Editing an antibody Fv against a Bacillaceae mRNA interferase

The target, an mRNA interferase from Bacillaceae: MNVNKGDVYLADLGKGIESEQGGIRPVVIVSNHINNCYSPTVTIVPVTGQITEAKLPTHVELGFLINQERKSVVLVEQIKTISKKRLLQFITSLDSKLIDEIDDSISIQMQLVDF

The starting Fv, heavy and light chains: VH: QVQLQQSDAELVKPGASVKISCKASGYTFTKHFMHWAKQKPEQGLEWIGYINPSSGRTKYNEKFKGKATLTADKSSSTAYMQLNSLTSEDSAVYFCKRISKGHWGQGTTLTVSS VL: DIQMTQSPASLSVSVGETVTITCRASENILGQLAWYQQKQGKSPQLLVYAASKLADGVPSRFSGSGSGTQYSLKINSLQSEDFGSYYCQHYLYPHVTFGGGTRLEIK

Modelled complex:
């Protein structure tokens, strides 16, 4: 399976607890090239069309890129590792501007940089 | 001790460009966003934009898109702001700043005069 | 975009009086607000960060408060060295905005 950073896949995340994003949903691949080539796992951030909790500063708006009928948001705070076997279907690849925005939000989430 | 040392005052003609520098010391340059602000005489502060020095990623106040270009040089721990197509409305003091702990550069006065 | 409305724009008061300056944000900024003091010809200096935390070396007569969209800076028992301009700034990633400023003049 050829997986690249910035790719969006439909993935089966399994059952979540409380506000954890679960079920079958889009995810953005955020792991580096070496991981994507050689590891059986990838690092992802989930996408949702419904925000039922308070909006967080690190959420990244995708607009209608994933779903023509519903705006989508990347939930950077729910970053996690999943098996590549959970990846069901390639949807699209994000442009470099969106990948950069997600990377900055991950950096803020992980306190790798102070705003 | 954190220091943000800005380049000297500039006197320039309309239509020219200028590049203001901000040299950081006393901290890890790539671990803090660098912000820029404008202040006209007897007026308030305006946020121009910021840069993440580790990635080079920028965000601008819409008012300054096309006017300002922010860059950073990790090897010299120096941030830069270029201002293009200068007019008298660009005459101001420009500050670089780091939000954490409230550090500001000393300011760079730009005078645009024919 | 998050707008900041700072009031009053100017204030003339006597030494020893108590002053309150306010900032209202157009959206919840989660307490990510700083207050700066600027003396004529100088760079701004941090007074308060995270809405209510006093910066090192700032006299205890200064205090910040507020949450959500409403924030205040209070100066108790005003001193002659407190004259100058005051600015609020929100810094909730990914946005930054300054308030319009308050000029504090000693009567």
């Amino acid at each position: 399976m050829n997986v690249n950073k910035g790719d969006v896949y439909l993935a089966d995340l399994g059952k979540g607890i409380e506000s954890e994003q679960g079920g079958i949903r889009p995810v953005v691949i955020v792991s580096n090239h070496i991981n994507n080539c050689y590891s059986p796992t990838v690092t992802i951030v989930p996408v949702t069309g419904q925000i039922t909790e308070a909006k967080l500063p690190t959420h990244v708006e995708l607009g209608f890129l994933i779903n023509q009928e519903r705006k989508s948001v990347v939930l950077v705070e729910q970053i996690k590792t999943i098996s590549k076997k959970r990846l069901l279907q390639f949807i699209t690849s994000l442009d470099s501007k969106l990948i950069d925005e997600i990377d900055d939000s991950i950096s803020i989430q992980m306190q790798l940089v102070d705003f | 001790q954190v220091q943000l040392q800005q380049s000297d005052a500039e006197l320039v003609k309309p239509g020219a460009s200028v590049k203001i520098s901000c040299k950081a010391s006393g901290y890890t340059f790539t671990k803090h966003f660098m912000h820029w602000a404008k202040q006209k005489p007897e007026q308030g502060l305006e946020w121009i934009g910021y840069i993440n020095p580790s990635s080079g990623r920028t965000k601008y106040n819409e008012k300054f898109k096309g006017k300002a270009t922010l860059t950073a040089d990790k090897s010299s721990s120096t941030a830069y702001m270029q201002l293009n197509s200068l007019t008298s409305e660009d005459s101001a003091v420009y500050f670089c700043k780091r939000i954490s702990k409230g550090h500001w550069g000393q300011g760079t006065t730009l005078t645009v005069s024919s | 975009d998050i707008q900041m409305t700072q009031s009053p724009a100017s204030l003339s008061v006597s030494v020893g009086e108590t002053v309150t300056i306010t900032c209202r944000a157009s959206e919840n900024i989660l307490g990510q607000l700083a207050w700066y003091q600027q003396k004529q010809g100088k760079s701004p200096q941090l007074l308060v960060y995270a809405a209510s935390k006093l910066a090192d070396g700032v006299p205890s007569r200064f205090s910040g408060s507020g949450s959500g969209t409403q924030y205040s800076l209070k100066i108790n028992s005003l001193q002659s060295e407190d004259f100058g301009s005051y600015y609020c700034q929100h810094y909730l990633y990914p946005h930054v905005t300054f308030g319009g400023g308050t000029r504090l003049e000693i009567k």

Numbering is sequential along each chain and follows no antibody convention. Binder residues are marked heavy or light, and all others belong to the target.

The site comprises the target's loop from Ala54 to Pro57, the strand residue Glu61, a helical face bearing Lys97, Asp100, Glu101, Asp104 and Ile108, and a tail ending in Val113, Asp114 and Phe115. In the starting design, heavy Phe33, His35, Tyr50 and Ile99 gather around target Phe115, together with light Tyr93 and Val96. The backbone of CDR-H1 hydrogen-bonds to that of Asp114, while CDR-H2 faces the acidic helix.

All structures and binding effects here are computed, not measured. Each trial is compared with the baseline, the best design up to that point.

Trial 1. Heavy Phe33Trp enlarges a residue that rests against Val113 and Phe115 and shares a backbone hydrogen bond with Asp114. In the prediction it looks like a wash, and the baseline stands. Tryptophan keeps the bond and the Phe115 contact but trades Val113 for Asp104, while heavy Ser100 meets Asp114. Either aromatic side chain appears to serve.

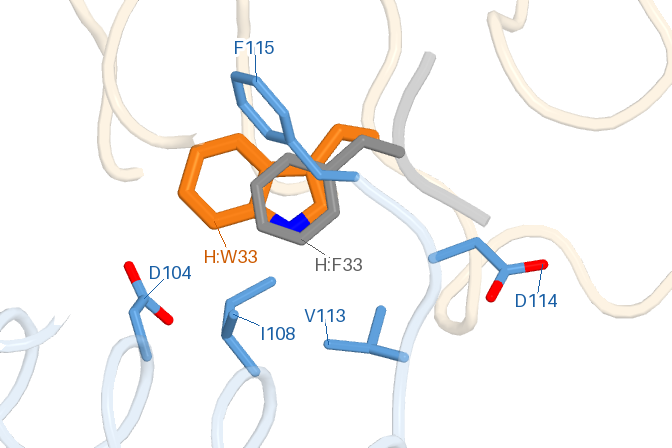
Heavy Phe33Trp near target Asp104, Val113, Asp114 and Phe115, with the old side chain gray, the new one orange and the target's residues blue. In every panel, a dashed line is a polar contact in that particular model; the text goes by what most predictions agree on, which may be fewer bonds.

Trial 2. Heavy Ser55Glu, Arg57His and Ile99Val come together. The serine grazes Asp104, the arginine forms salt bridges with Asp100 and Asp104, and the isoleucine lies against Phe115. The computed effect is strongly unfavorable, and the edits are dropped. No reliable bound arrangement emerges. Removing a positive charge and adding a negative one beside an acidic helix is a plausible cause, though no edit is isolated.

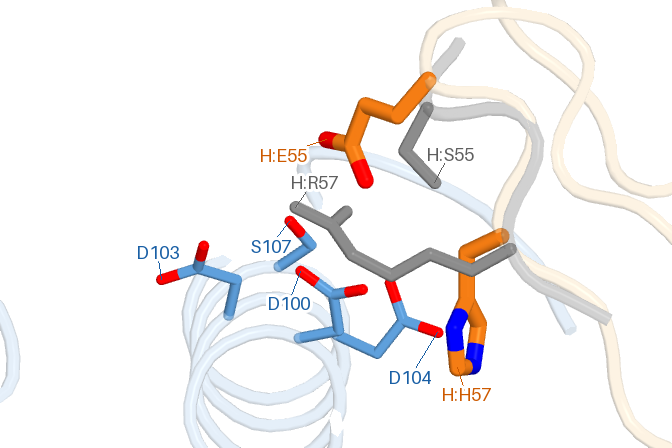
Heavy Arg57His and Ser55Glu, laid onto the earlier pose, near target Asp100 and Asp104.

Trial 3. Heavy Ile99Gly removes a CDR-H3 side chain that touches Phe115. With it introduced, predicted affinity rises, and the variant becomes the baseline. Glycine itself makes little contact, but heavy Ser100 now lies against Phe115 and bonds to it backbone to backbone, and heavy His32 hydrogen-bonds to Asp114. Losing the branched side chain probably lets the loop settle closer to the tail.

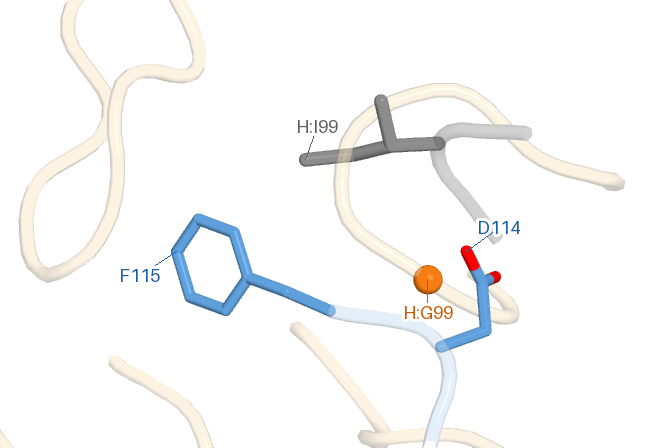
Heavy Ile99Gly beside target Asp114 and Phe115.

Trial 4. Light Tyr93Val replaces a CDR-L3 ring that contacts Pro57, Ile108 and Phe115. As modelled, it looks like a large downgrade and is not kept. The Fv can no longer be placed on the target with confidence. Valine may be too short to supply the broad packing surface of a ring.

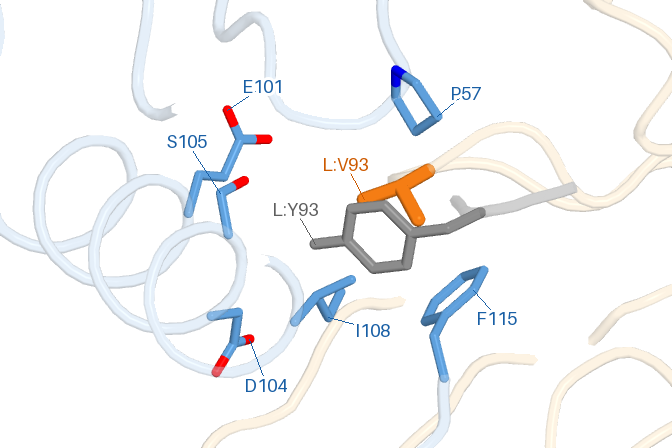
Light Tyr93Val near target Pro57, Ile108 and Phe115.

Trial 5. Light Pro94Trp alters a residue that only brushes Pro57 and Phe115. The predicted effect is favorable, and the edit joins the baseline. Tryptophan lies against Ala54, Lys55 and Pro57, and the residue hydrogen-bonds to the backbones of the first two. Its neighbors shift: light Leu92 moves from Pro57 to Leu56, and light Tyr93 leaves Pro57 and Ile108 for Lys55. Heavy Ser55 also gains a hydrogen bond to Asp104. The likely advantage is that tryptophan offers the target loop a broad ring and hydrogen-bond donors, both of which proline lacks.

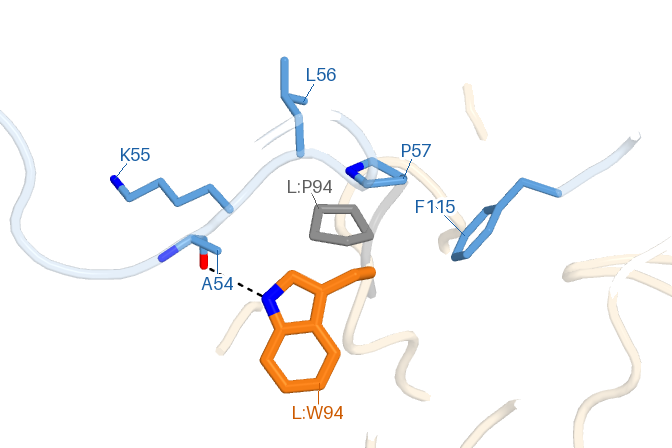
Light Pro94Trp, with the old binder laid onto the new pose, beside target Ala54, Lys55, Leu56 and Pro57.

Trial 6. Heavy Ser100Met lengthens a residue that touches Phe115 and bonds to its backbone. Modelled affinity falls, so serine stays. Methionine preserves both interactions, while light Leu92 loses Leu56. The local contacts do not explain the decline, although extra bulk may disturb the surrounding fit.

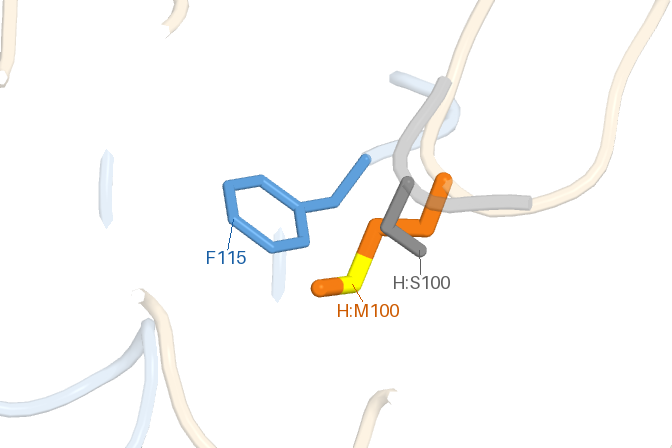
Heavy Ser100Met beside target Phe115.

Trial 7. Heavy Asn52Ser, Arg57Gln and Gly99Ser are combined. In the current baseline, the asparagine skims Asp104 and Val113, and the glycine skims Asp114 and Phe115. The arginine bonds to the Lys97 backbone, touches Asp100 and forms salt bridges with Glu101 and Asp104. By computation the set looks like an upgrade, and all three edits are carried forward. Heavy Ser52 hydrogen-bonds to Asp104, heavy Gln57 rests on Lys97 and Glu101, and heavy Ser99 bonds to both the backbone and side chain of Asp114. Heavy His32 loses its bond to Asp114, but heavy Phe33 reaches Asp104 and heavy Lys59 forms a salt bridge with Glu61. Small hydroxyl donors suit carboxylates and may offset the arginine's lost bridges, though the credit cannot be divided.

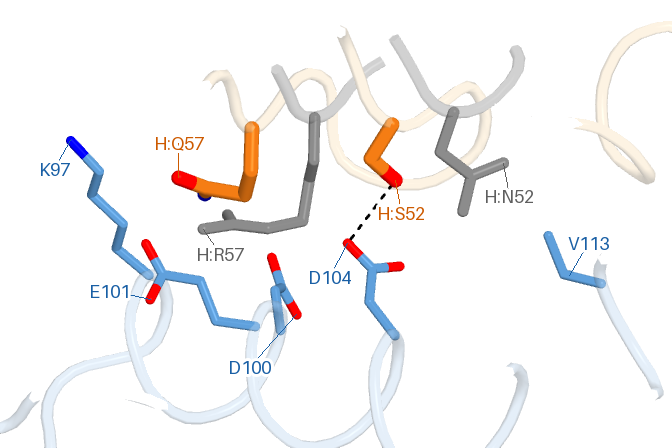
Heavy Arg57Gln and Asn52Ser near target Lys97, Asp100, Glu101 and Asp104.

Trial 8. The edits are heavy Phe33Leu, Ser54Glu and Ser99Asp. The phenylalanine spans Asp104, Ile108, Val113 and Phe115, heavy Ser54 scarcely reaches Asp104, and heavy Ser99 bonds to Asp114. The prediction is sharply unfavorable, leaving the baseline in place. There is no dependable complex to inspect. Both new carboxylates could repel target aspartates, and loss of the ring may add to the cost.

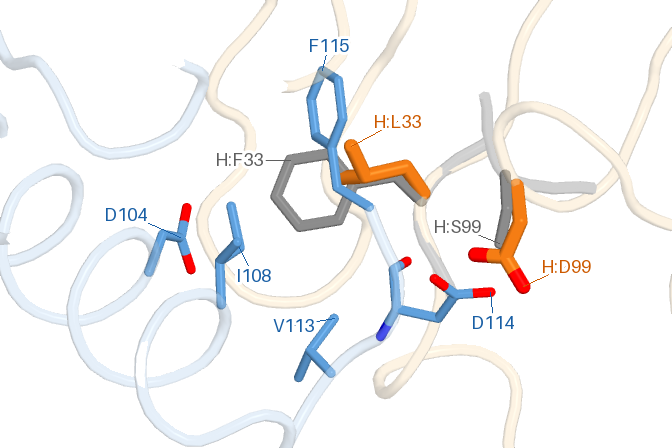
Heavy Phe33Leu and Ser99Asp, laid onto the earlier pose, near target Asp104, Ile108, Asp114 and Phe115.

Trial 9. Heavy Ser52Tyr replaces a small hydrogen-bond partner of Asp104. With tyrosine introduced, expected affinity drops, and the edit is discarded. The ring leans on Asp104 and Val113 without making that bond. Heavy Gln57 bonds to Asp104 instead but leaves Glu101, heavy Phe33 loses Asp104, and the bridge from heavy Lys59 to Glu61 breaks. The ring seems to gain its contacts at its neighbors' expense.

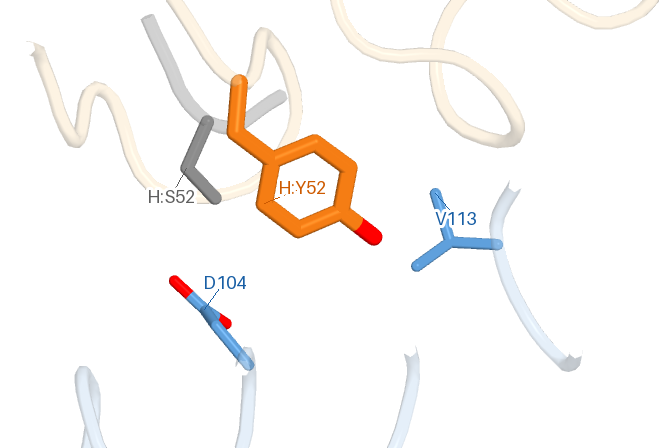
Heavy Ser52Tyr beside target Asp104 and Val113.

Trial 10. Heavy Phe33Val, Ser54Thr and Ser100Gly change, respectively, the ring spanning helix and tail, a marginal neighbor of Asp104, and a backbone partner of Phe115. In the calculation they look like a major downgrade, and none is retained. The binding geometry is too uncertain to give contacts. Lost aromatic packing or a more flexible CDR-H3 could each contribute.

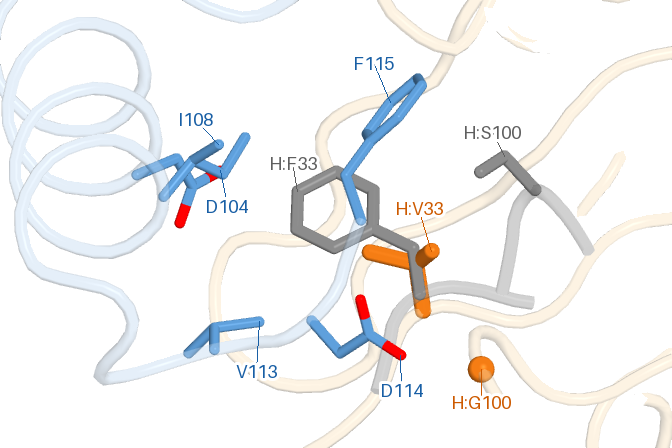
Heavy Phe33Val and Ser100Gly, laid onto the earlier pose, near target Ile108, Val113, Asp114 and Phe115.

Trial 11. Heavy Lys101Arg exchanges one positive side chain for another at a position that hardly meets Asp114. Essentially no effect is predicted, and lysine stays. Arginine finds no consistent partner on the target, which suggests that this side chain lies outside the working interface.

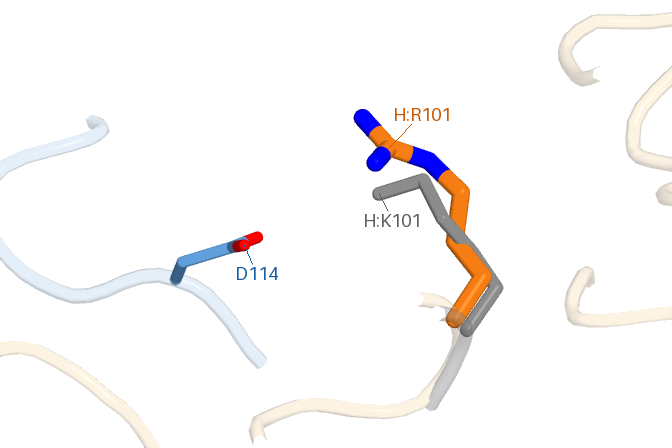
Heavy Lys101Arg with target Asp114.

Trial 12. Heavy Phe33Val, Tyr50His and Ser54Asp alter two rings that flank Phe115 and the serine on the fringe of Asp104. Computed affinity falls steeply, and the baseline is unchanged. Valine and histidine both still touch Phe115, and valine keeps the backbone bond to Asp114, but it reaches none of Asp104, Ile108 or Val113. The aspartate makes no lasting contact. Heavy Ser52 loses its bond to Asp104, and heavy Lys59 its bridge to Glu61. Reduced packing and charge repulsion may together loosen the hold on the helix.

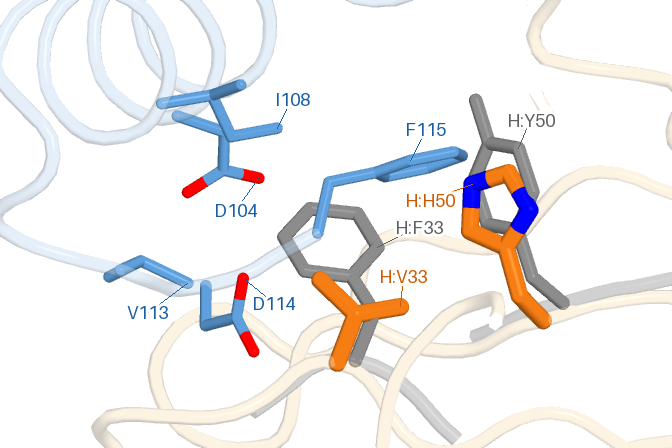
Heavy Phe33Val and Tyr50His near target Asp104, Ile108, Val113 and Phe115.

Trial 13. Heavy Ser100Tyr puts a ring where serine touches Phe115 and bonds to its backbone. The modelled result looks like a severe downgrade, and serine is retained. No trustworthy placement is found. Taken with the methionine variant, this suggests there is little room here for a large side chain.

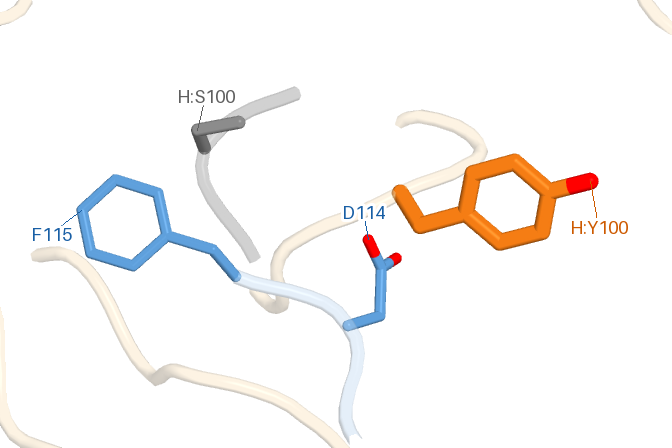
Heavy Ser100Tyr, laid onto the earlier pose, beside target Asp114 and Phe115.

Trial 14. Heavy Ser99Tyr replaces the serine that hydrogen-bonds to Asp114. The predicted effect is highly unfavorable, and the edit is set aside. The bound arrangement is uncertain, but crowding is a reasonable inference, since glycine also outperforms isoleucine here. Tyrosine's hydroxyl probably sits too far from the backbone to stand in for serine's.

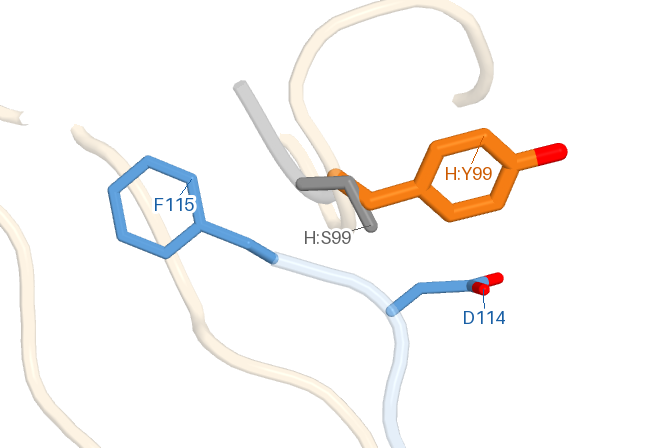
Heavy Ser99Tyr beside target Asp114 and Phe115.

Trial 15. Heavy Tyr50Arg substitutes a charged side chain for a ring lying against Phe115. With it introduced, predicted affinity falls a long way, and tyrosine stays. Arginine still touches Phe115, while heavy Lys59 switches its salt bridge from Glu61 to Glu101. These contacts hardly explain so large a loss, but a flexible cation may make a poorer wall around the phenyl ring.

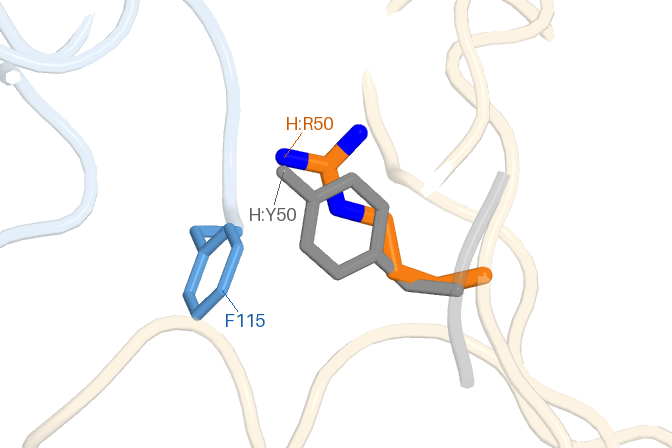
Heavy Tyr50Arg beside target Phe115.

The best design is the baseline set in trial 7, which is predicted to bind far better than the start and has a confidently modelled interface. It carries heavy Asn52Ser, Arg57Gln and Ile99Ser (by way of glycine), with light Pro94Trp.

Its sequence: VH: QVQLQQSDAELVKPGASVKISCKASGYTFTKHFMHWAKQKPEQGLEWIGYISPSSGQTKYNEKFKGKATLTADKSSSTAYMQLNSLTSEDSAVYFCKRSSKGHWGQGTTLTVSS VL: DIQMTQSPASLSVSVGETVTITCRASENILGQLAWYQQKQGKSPQLLVYAASKLADGVPSRFSGSGSGTQYSLKINSLQSEDFGSYYCQHYLYWHVTFGGGTRLEIK

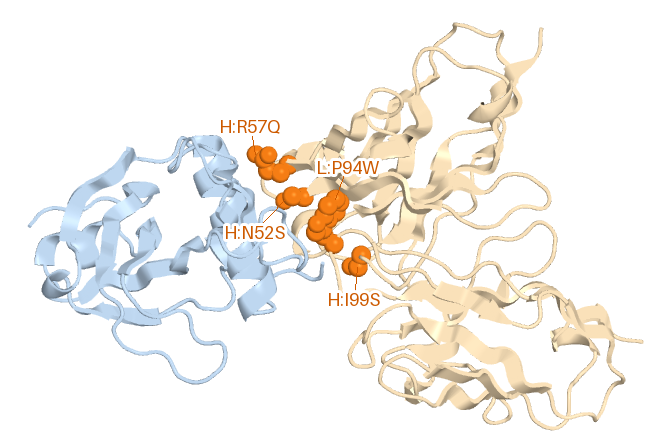
The whole final complex, with the target pale blue, the binder pale orange and the side chains that differ from the start as orange spheres.

The predictions favor a binder that holds target Asp114 and Phe115 by their backbones and surrounds the phenyl ring. That means an aromatic residue at heavy 33, with heavy His35 and Tyr50 alongside, and small residues at heavy 99 and 100, where serine serves in the best design. Toward the acidic helix, the favored combination is neutral and polar: heavy Ser52 and Ser55 bond to target Asp104, with heavy Gln57 nearby. Heavy Lys59 pairs with target Glu61 on the strand. Along the target loop from Ala54 to Pro57, the predictions prefer the broad rings of light Tyr93 and Trp94, the latter adding hydrogen bonds to the target backbone.

They disfavor bulk at heavy 52, 99 and 100, arginine at heavy 50 and valine at light 93. Aliphatic residues at heavy 33 and new acids near target Asp104 or Asp114 also look best avoided, although that evidence comes only from combined edits.